The binder, an antibody Fv, covered a mostly helical surface of a DNA-binding protein from Dysosmobacter, where acidic side chains lay among phenylalanines, leucines and arginines.

Target: MSESRYYRDNLADILEFTEGRHLLSLEDVRRFTGIKKYSTLKNRFPFNGSKISAATLARSLSEVSK

Starting design: VH: QVQLQESGPGLVKPSETLSLTCSVSGASVDDYFWIWIRQPAGKGLEWIGRFYSSDDIKYNPSLRSRVTMSVDTSKNQFSLKLTSVTAADTAVYYCARRDYTYLSGRYRMYWGQGTLVTVSS VL: DIQMTQSPATLSASVGDRVSITCRASQSIDIYVAWYQQKPGKAPKLLIYKASTLQSGVPSRFSGSGSGSEFTLTISSLQPDDFAIYYCQQRGVVPSTFGQGTKVEIK

Here is the predicted structure of the unmutated complex.
Amino acid sequence: MSESRYYRDNLADILEFTEGRHLLSLEDVRRFTGIKKYSTLKNRFPFNGSKISAATLARSLSEVSK
Amino acid sequence: QVQLQESGPGLVKPSETLSLTCSVSGASVDDYFWIWIRQPAGKGLEWIGRFYSSDDIKYNPSLRSRVTMSVDTSKNQFSLKLTSVTAADTAVYYCARRDYTYLSGRYRMYWGQGTLVTVSS
Amino acid sequence: DIQMTQSPATLSASVGDRVSITCRASQSIDIYVAWYQQKPGKAPKLLIYKASTLQSGVPSRFSGSGSGSEFTLTISSLQPDDFAIYYCQQRGVVPSTFGQGTKVEIK
């Protein structure tokens, strides 16, 4: 399966923000997305506990923008 | 509107400590990336370090033994200390804020005006 | 640390010229390059980030290209306001590092 253009753009933005970190905390995603409420973050993104990978976040953001 | 203003002594004696403060208005110092960058006269830019949180501060390895950065949330200030200065530390010092929010789609850099620090006997 | 090597150091050009500035990284940094313009007595101004993304409010005559270890800033038709010093910056690896700068001056 080819990656979408939005996925690659989103992943690049995430990795620039995290300075190359591939694992993001809830606080990282809050600051990156600008979504302030934890409940909204947990509902919109597939966190594993309190963490989400950059690839998973980029994929999830690409699906929302469809 | 976010504004950043550097302040500190313009002249520092060799072997002493350079201390600078970035006063921030229009935003909290507890958000975003806060950065110190310096530029010697007629020369290029040198990244000194960046503050993300009290548990995540990164320093340029070339300065790490002499540099400390800190935040004072009660005064909304972002500070730099550089110990044991020499003439090589003479430069314009800038504080900066690095922003990105996915919802806005906007990447921003906000810079202070810069403050000249001269290291001289 | 990643060294960023800019060329040329100085570029003499006329209004209307197409000019290009090259920045080479000592190791691959993917696309994580920014370009800045700096005028005397002023803080740098961000032009381009992620190698090719134009910052909001920057004229479209500015463009960036490259990935991996070689990057180029191009000004398609030089304007009087563009005579300045230009810096590249890598943001892919901590510590972030800058090129030595390229002065674009009037011929």

All structures and effects on binding were computed predictions, plausible but never measured. Binder residues are marked HC (heavy chain) or LC (light chain) and numbered sequentially along each chain; unmarked residues belong to the target.

Design 1 combined HC D99E and LC Y32L. The aspartate, in CDR-H3, had no lasting target contact, while the CDR-L1 tyrosine lay against E16. Carrying both edits, the binder was predicted to interact more strongly than the starting design and became the working design. The leucine reached L15 as well as E16, HC E99 stayed free, and HC Y32 settled against F17 and R31. The added nonpolar contact may have helped, though neither edit was tested alone.

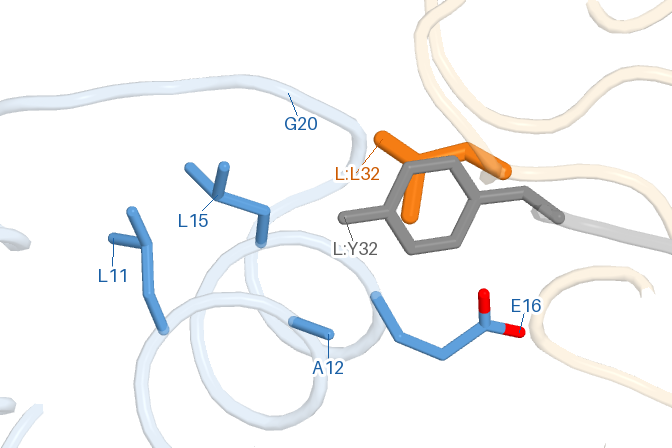
LC Y32L is shown near L15 and E16, with the old side chain gray, the new one orange and target residues blue. Only one of the repeated predictions is pictured each time, with dashes for its possible hydrogen bonds; the text counts only contacts that most of the models share.

Design 2 paired HC Y52V with LC L32I. The CDR-H2 tyrosine had touched F17 and R31, hydrogen-bonding to D28 and, through its backbone, to R31; the leucine had covered L15 and E16. The edits appeared to impair predicted binding severely and were dropped. Valine kept only the packing against R31, and isoleucine lost L15. Either loss could have contributed.

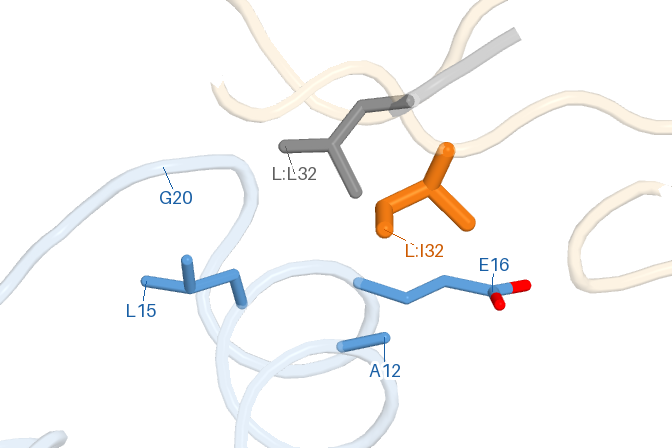
LC L32I is shown beside target A12, L15 and E16.

Design 3 made HC Y100F in CDR-H3, where tyrosine had hydrogen-bonded to D13 and rested against D13 and target F32. The computed association was on par with the working design, which stayed unchanged. Phenylalanine kept the packing without the hydrogen bond, and HC D31 gained a salt bridge to R31. The hydroxyl seemed dispensable.

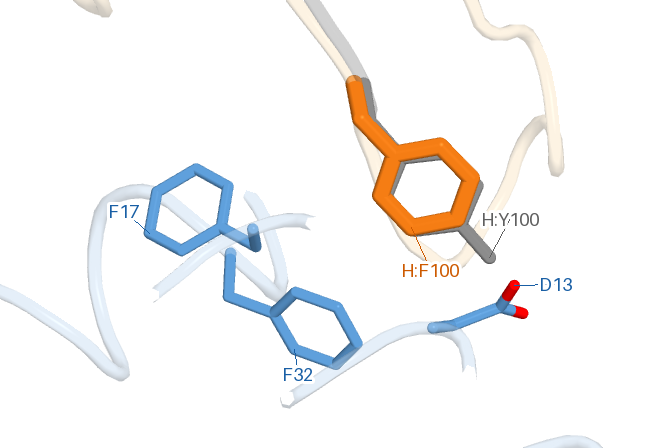
HC Y100F is shown among target D13, F17 and F32.

Design 4 combined HC R50K and HC Y102H. The CDR-H2 arginine had formed a salt bridge with E19; the CDR-H3 tyrosine had touched N10, L61 and target F32, sharing a backbone hydrogen bond with the last. Versus the working design, this variant was predicted to bind far worse and was set aside. Yet lysine kept the salt bridge, and histidine kept most contacts while hydrogen-bonding to N10. The contacts did not explain so large a drop.

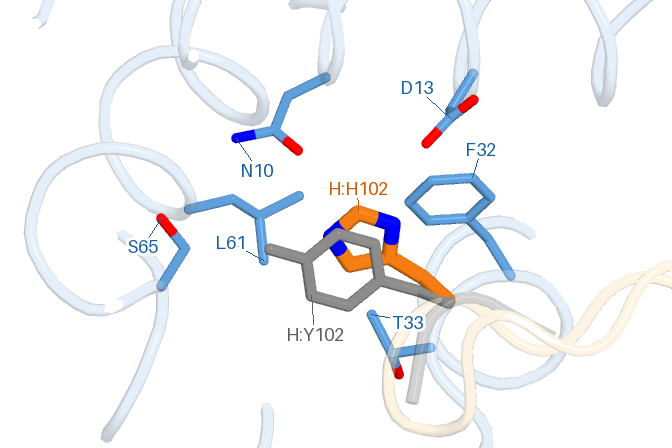
HC Y102H is shown near target N10, F32 and L61.

Design 5 joined HC F33K to HC Y100F. The CDR-H1 phenylalanine had leaned on F17, and the tyrosine on D13 and target F32. With these edits, the modelled interaction was weaker than the working design's, and neither was kept. Lysine bonded to E19 and the F17 backbone but gave up the ring packing, while HC Y32 lost its contacts and HC Y52 its bond to D28. Since HC Y100F alone had been neutral, the lysine was the likelier cause.

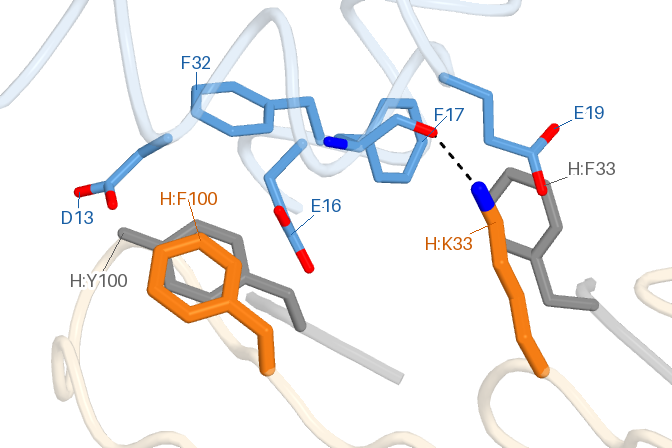
HC F33K and HC Y100F are shown with target D13, F17, E19 and F32.

Design 6 introduced HC R50D and HC Y52N, replacing the partner of E19 and the ring that met F17, D28 and R31. The pair appeared to damage predicted binding greatly and was discarded. The binder could not be placed reliably, so its new contacts were unknown. Repulsion between the aspartate and E19 was one plausible contributor.

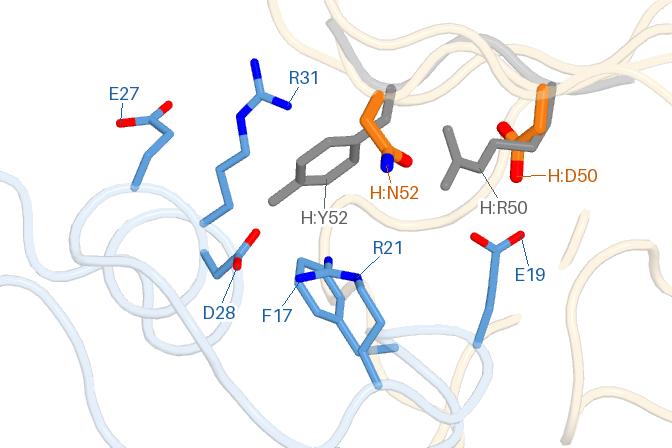
HC R50D and HC Y52N are laid onto the earlier design's pose near target F17, E19, D28 and R31.

Design 7 combined HC Y102F with LC R91S. The tyrosine had contacted N10, L61 and target F32, and the CDR-L3 arginine had formed a salt bridge with E16. Computed association was strongly disfavored relative to the working design, which was retained. Phenylalanine lost N10 and the backbone bond to target F32, while serine left E16 and only grazed E19. Losing the charge pair probably hurt, although its share was not isolated.

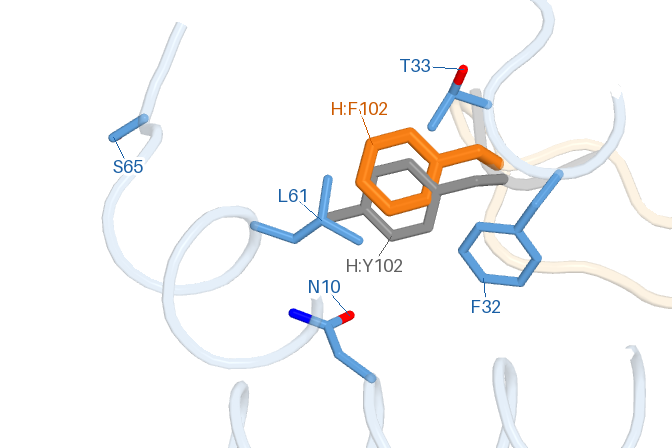
HC Y102F is shown beside target N10, F32 and L61.

Design 8 made HC Y52L alone, removing the ring that met F17, D28 and R31. It was predicted to bind about as well as the working design and was not adopted. Leucine lost F17 and D28 but preserved both the packing and the backbone bond to R31, and CDR-H3 gained contacts with T33 and G34. The hold on R31 may have mattered more than the ring itself.

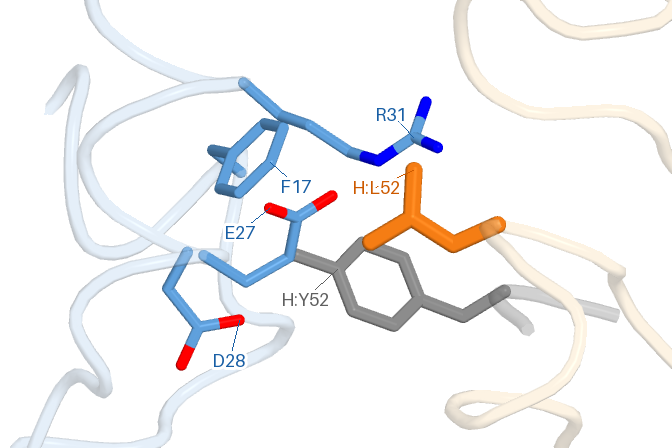
HC Y52L is shown near target F17, D28 and R31.

Design 9 paired HC Y32E with HC Y100P. The first tyrosine, in CDR-H1, had lain against F17 and R31, and the second against D13 and target F32. Carrying these edits, the binder formed a far weaker modelled interaction, so the working design stood. Neither new residue held a target contact. Removing both rings likely left nonpolar surface uncovered, and proline may also have distorted its loop.

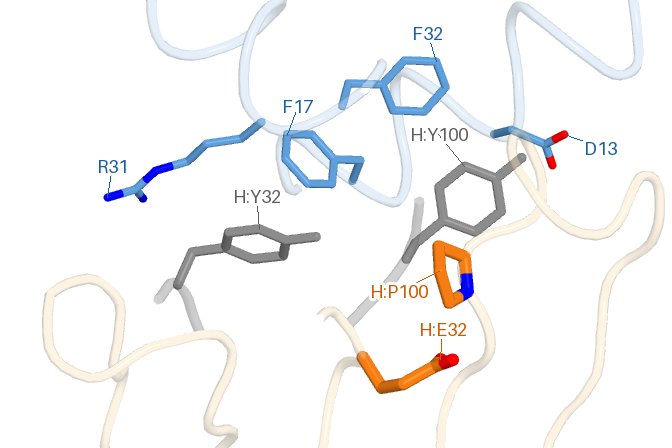
HC Y32E and HC Y100P are shown with target D13, F17, R31 and F32.

Design 10 made LC R91H, where arginine had packed against E16 and paired with its charge. The edit appeared to impair predicted binding and was dropped. Histidine still touched E16, but with a hydrogen bond in place of the salt bridge, and HC Y32 lost its packing. A mostly neutral side chain was probably a poorer match for the carboxylate.

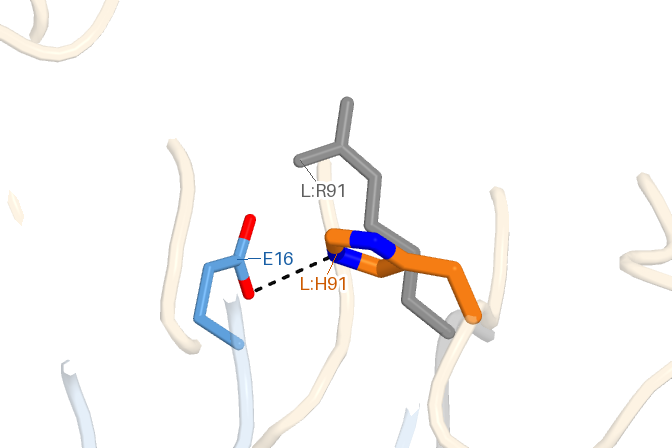
LC R91H is shown beside target E16.

Design 11 combined HC R98L and HC L103S in CDR-H3. The arginine had hydrogen-bonded to the E16 backbone, and the leucine had touched T33. Predicted association was heavily disfavored against the working design, and both edits were left behind. Neither replacement engaged the target consistently, and HC Y32 came away from F17 and R31. The loss of a hydrogen-bond donor, of nonpolar bulk, or of both could have been responsible.

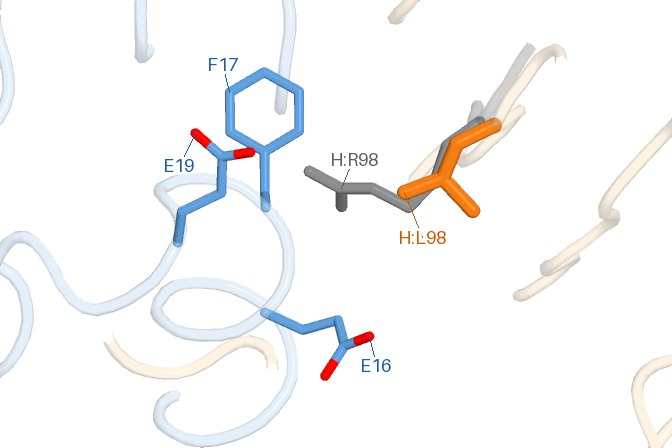
HC R98L is shown near target E16, F17 and E19.

Design 12 introduced HC F33Y and LC L32F. The phenylalanine had touched F17, and the leucine L15 and E16. This variant was predicted to bind better than the working design and replaced it. HC Y33 kept F17, reached E19, and hydrogen-bonded to R21 and the F17 backbone, while LC F32 extended to A12. Adding polar bonds without sacrificing ring packing may have helped, as may the broader LC contact; the two were not separated.

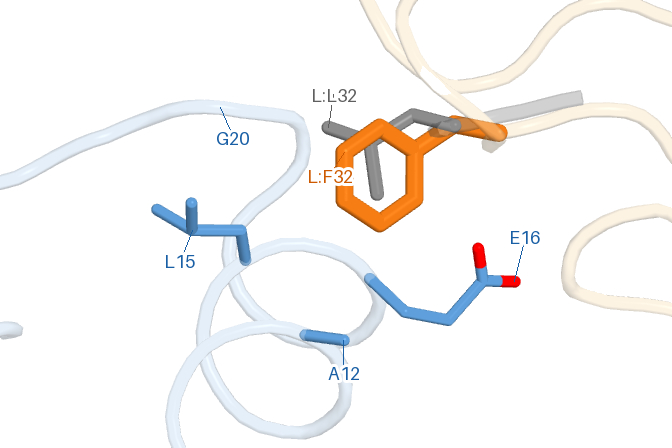
LC L32F is shown with target A12, L15 and E16.

Design 13 made LC R91K at the salt bridge to E16. With lysine, the computed interaction was weaker than the new working design's, so arginine stayed. Lysine only brushed E16 and E19, and HC Y33 lost its bond to R21. Positive charge alone seemed insufficient without arginine's reach and broad guanidinium group.

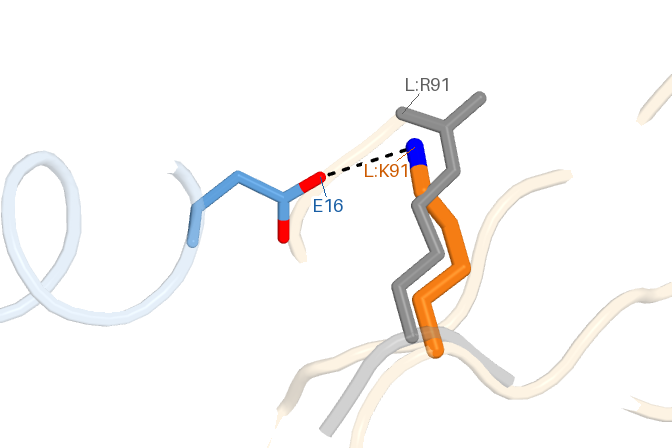
LC R91K is shown next to target E16.

Design 14 made HC D30S in CDR-H1, where the aspartate's backbone had hydrogen-bonded to R31. The edit appeared to weaken modelled binding and was not kept. Serine preserved that bond, but those from HC Y32 to R31 and HC Y33 to R21 disappeared. The local contact offered no explanation, though longer-range attraction to the target's arginines might have been lost.

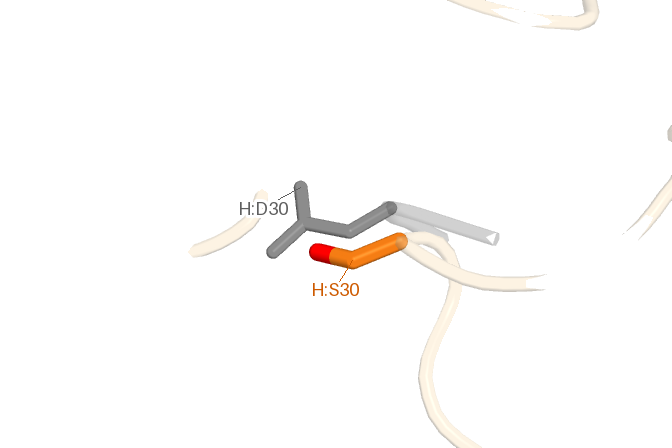
HC D30S is shown with no target residue close enough to draw.

Design 15 made HC Y107F in CDR-H3, where tyrosine had touched and hydrogen-bonded to E16. Its predicted association was favored over the working design, and the edit was carried forward. Phenylalanine gave up the bond but nestled against D13, E16 and F17, and HC Y52 and HC Y100 also gained contact with F17. Closer packing around that ring apparently outweighed the hydrogen bonds lost here and elsewhere.

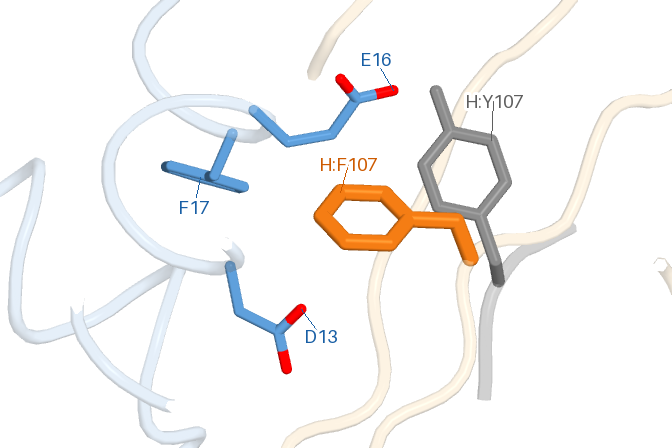
HC Y107F is shown among target D13, E16 and F17.

Design 16 paired HC Y52I with HC S53Q in CDR-H2. The tyrosine had engaged F17, D28 and R31, while the serine had scarcely reached R31. Versus the working design, the pair was expected to bind far worse and was rejected. Glutamine packed and hydrogen-bonded with R31, but isoleucine held no contact, and HC R50 sat near the like-charged R21. The new bond presumably could not offset these changes.

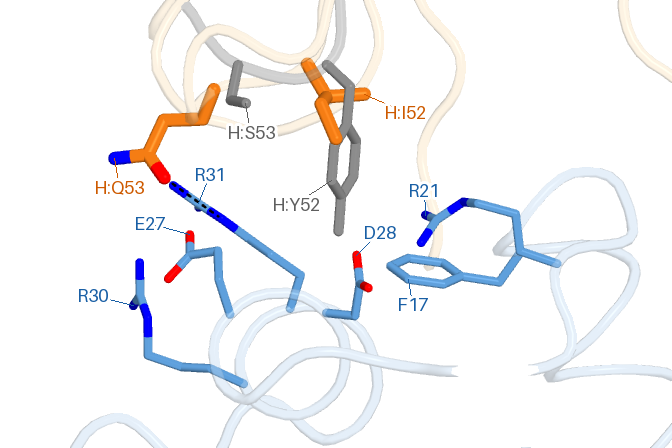
HC Y52I and HC S53Q are shown near target F17, R21, D28 and R31.

Design 17 combined HC Y52P and HC G105S. The tyrosine had met F17, D28 and R31, and the CDR-H3 glycine had skimmed D13. Carrying both, the binder formed a weaker predicted interaction than the working design, which stood. Proline kept only the packing against R31, and serine remained marginal to D13. CDR-H1 gained hydrogen bonds elsewhere but loosened around F17. Proline's constrained backbone, which lacks an amide hydrogen, may have contributed.

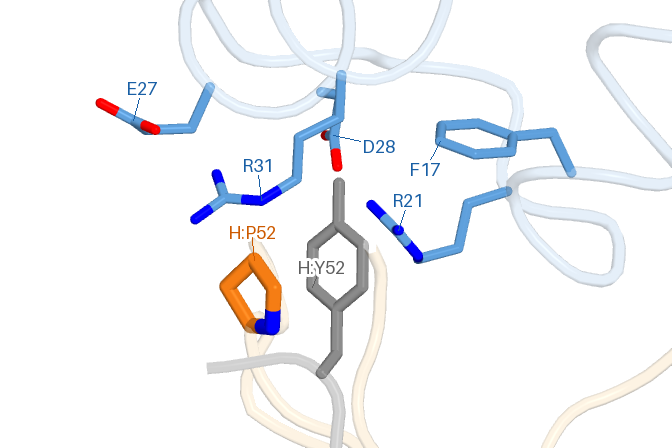
HC Y52P is shown beside target F17, D28 and R31.

The best overall was design 15, carrying HC F33Y, HC D99E, HC Y107F and LC Y32F (by way of leucine). Its interface was modelled with confidence, and it was predicted to bind far better than the starting design.

Final design: VH: QVQLQESGPGLVKPSETLSLTCSVSGASVDDYYWIWIRQPAGKGLEWIGRFYSSDDIKYNPSLRSRVTMSVDTSKNQFSLKLTSVTAADTAVYYCARREYTYLSGRFRMYWGQGTLVTVSS VL: DIQMTQSPATLSASVGDRVSITCRASQSIDIFVAWYQQKPGKAPKLLIYKASTLQSGVPSRFSGSGSGSEFTLTISSLQPDDFAIYYCQQRGVVPSTFGQGTKVEIK

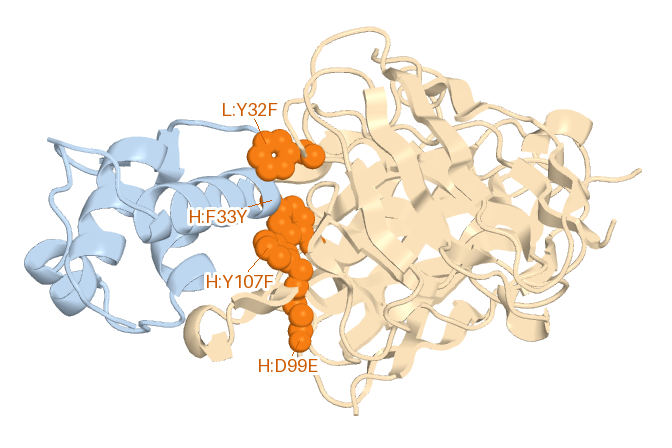
The final complex is shown with the target pale blue, the binder pale orange and side chains that differ from the start as orange spheres.

The predictions favored aromatic cover over the target's nonpolar patches: HC Y32, HC Y33, HC Y100 and HC F107 around F17, HC Y102 against target F32 and L61, and LC F32 over A12 and L15. Phenylalanine sufficed at HC 100 and was preferred at HC 107. At HC 52, tyrosine or leucine preserved the backbone bond to R31, whereas valine, isoleucine, asparagine and proline appeared only in paired edits that fared worse.

Around these rings, the favored designs met the acidic surface with basic side chains: LC R91 at E16, HC R50 at E19, HC R98 at the E16 backbone and the unedited LC K50 at D13. Single edits argued against replacing LC R91, even with lysine, or exchanging HC D30 for serine. Paired edits suggested, less directly, avoiding charged substitutes for the rings beside F17 and leaving HC R50, HC R98, HC Y102 and HC L103 in place.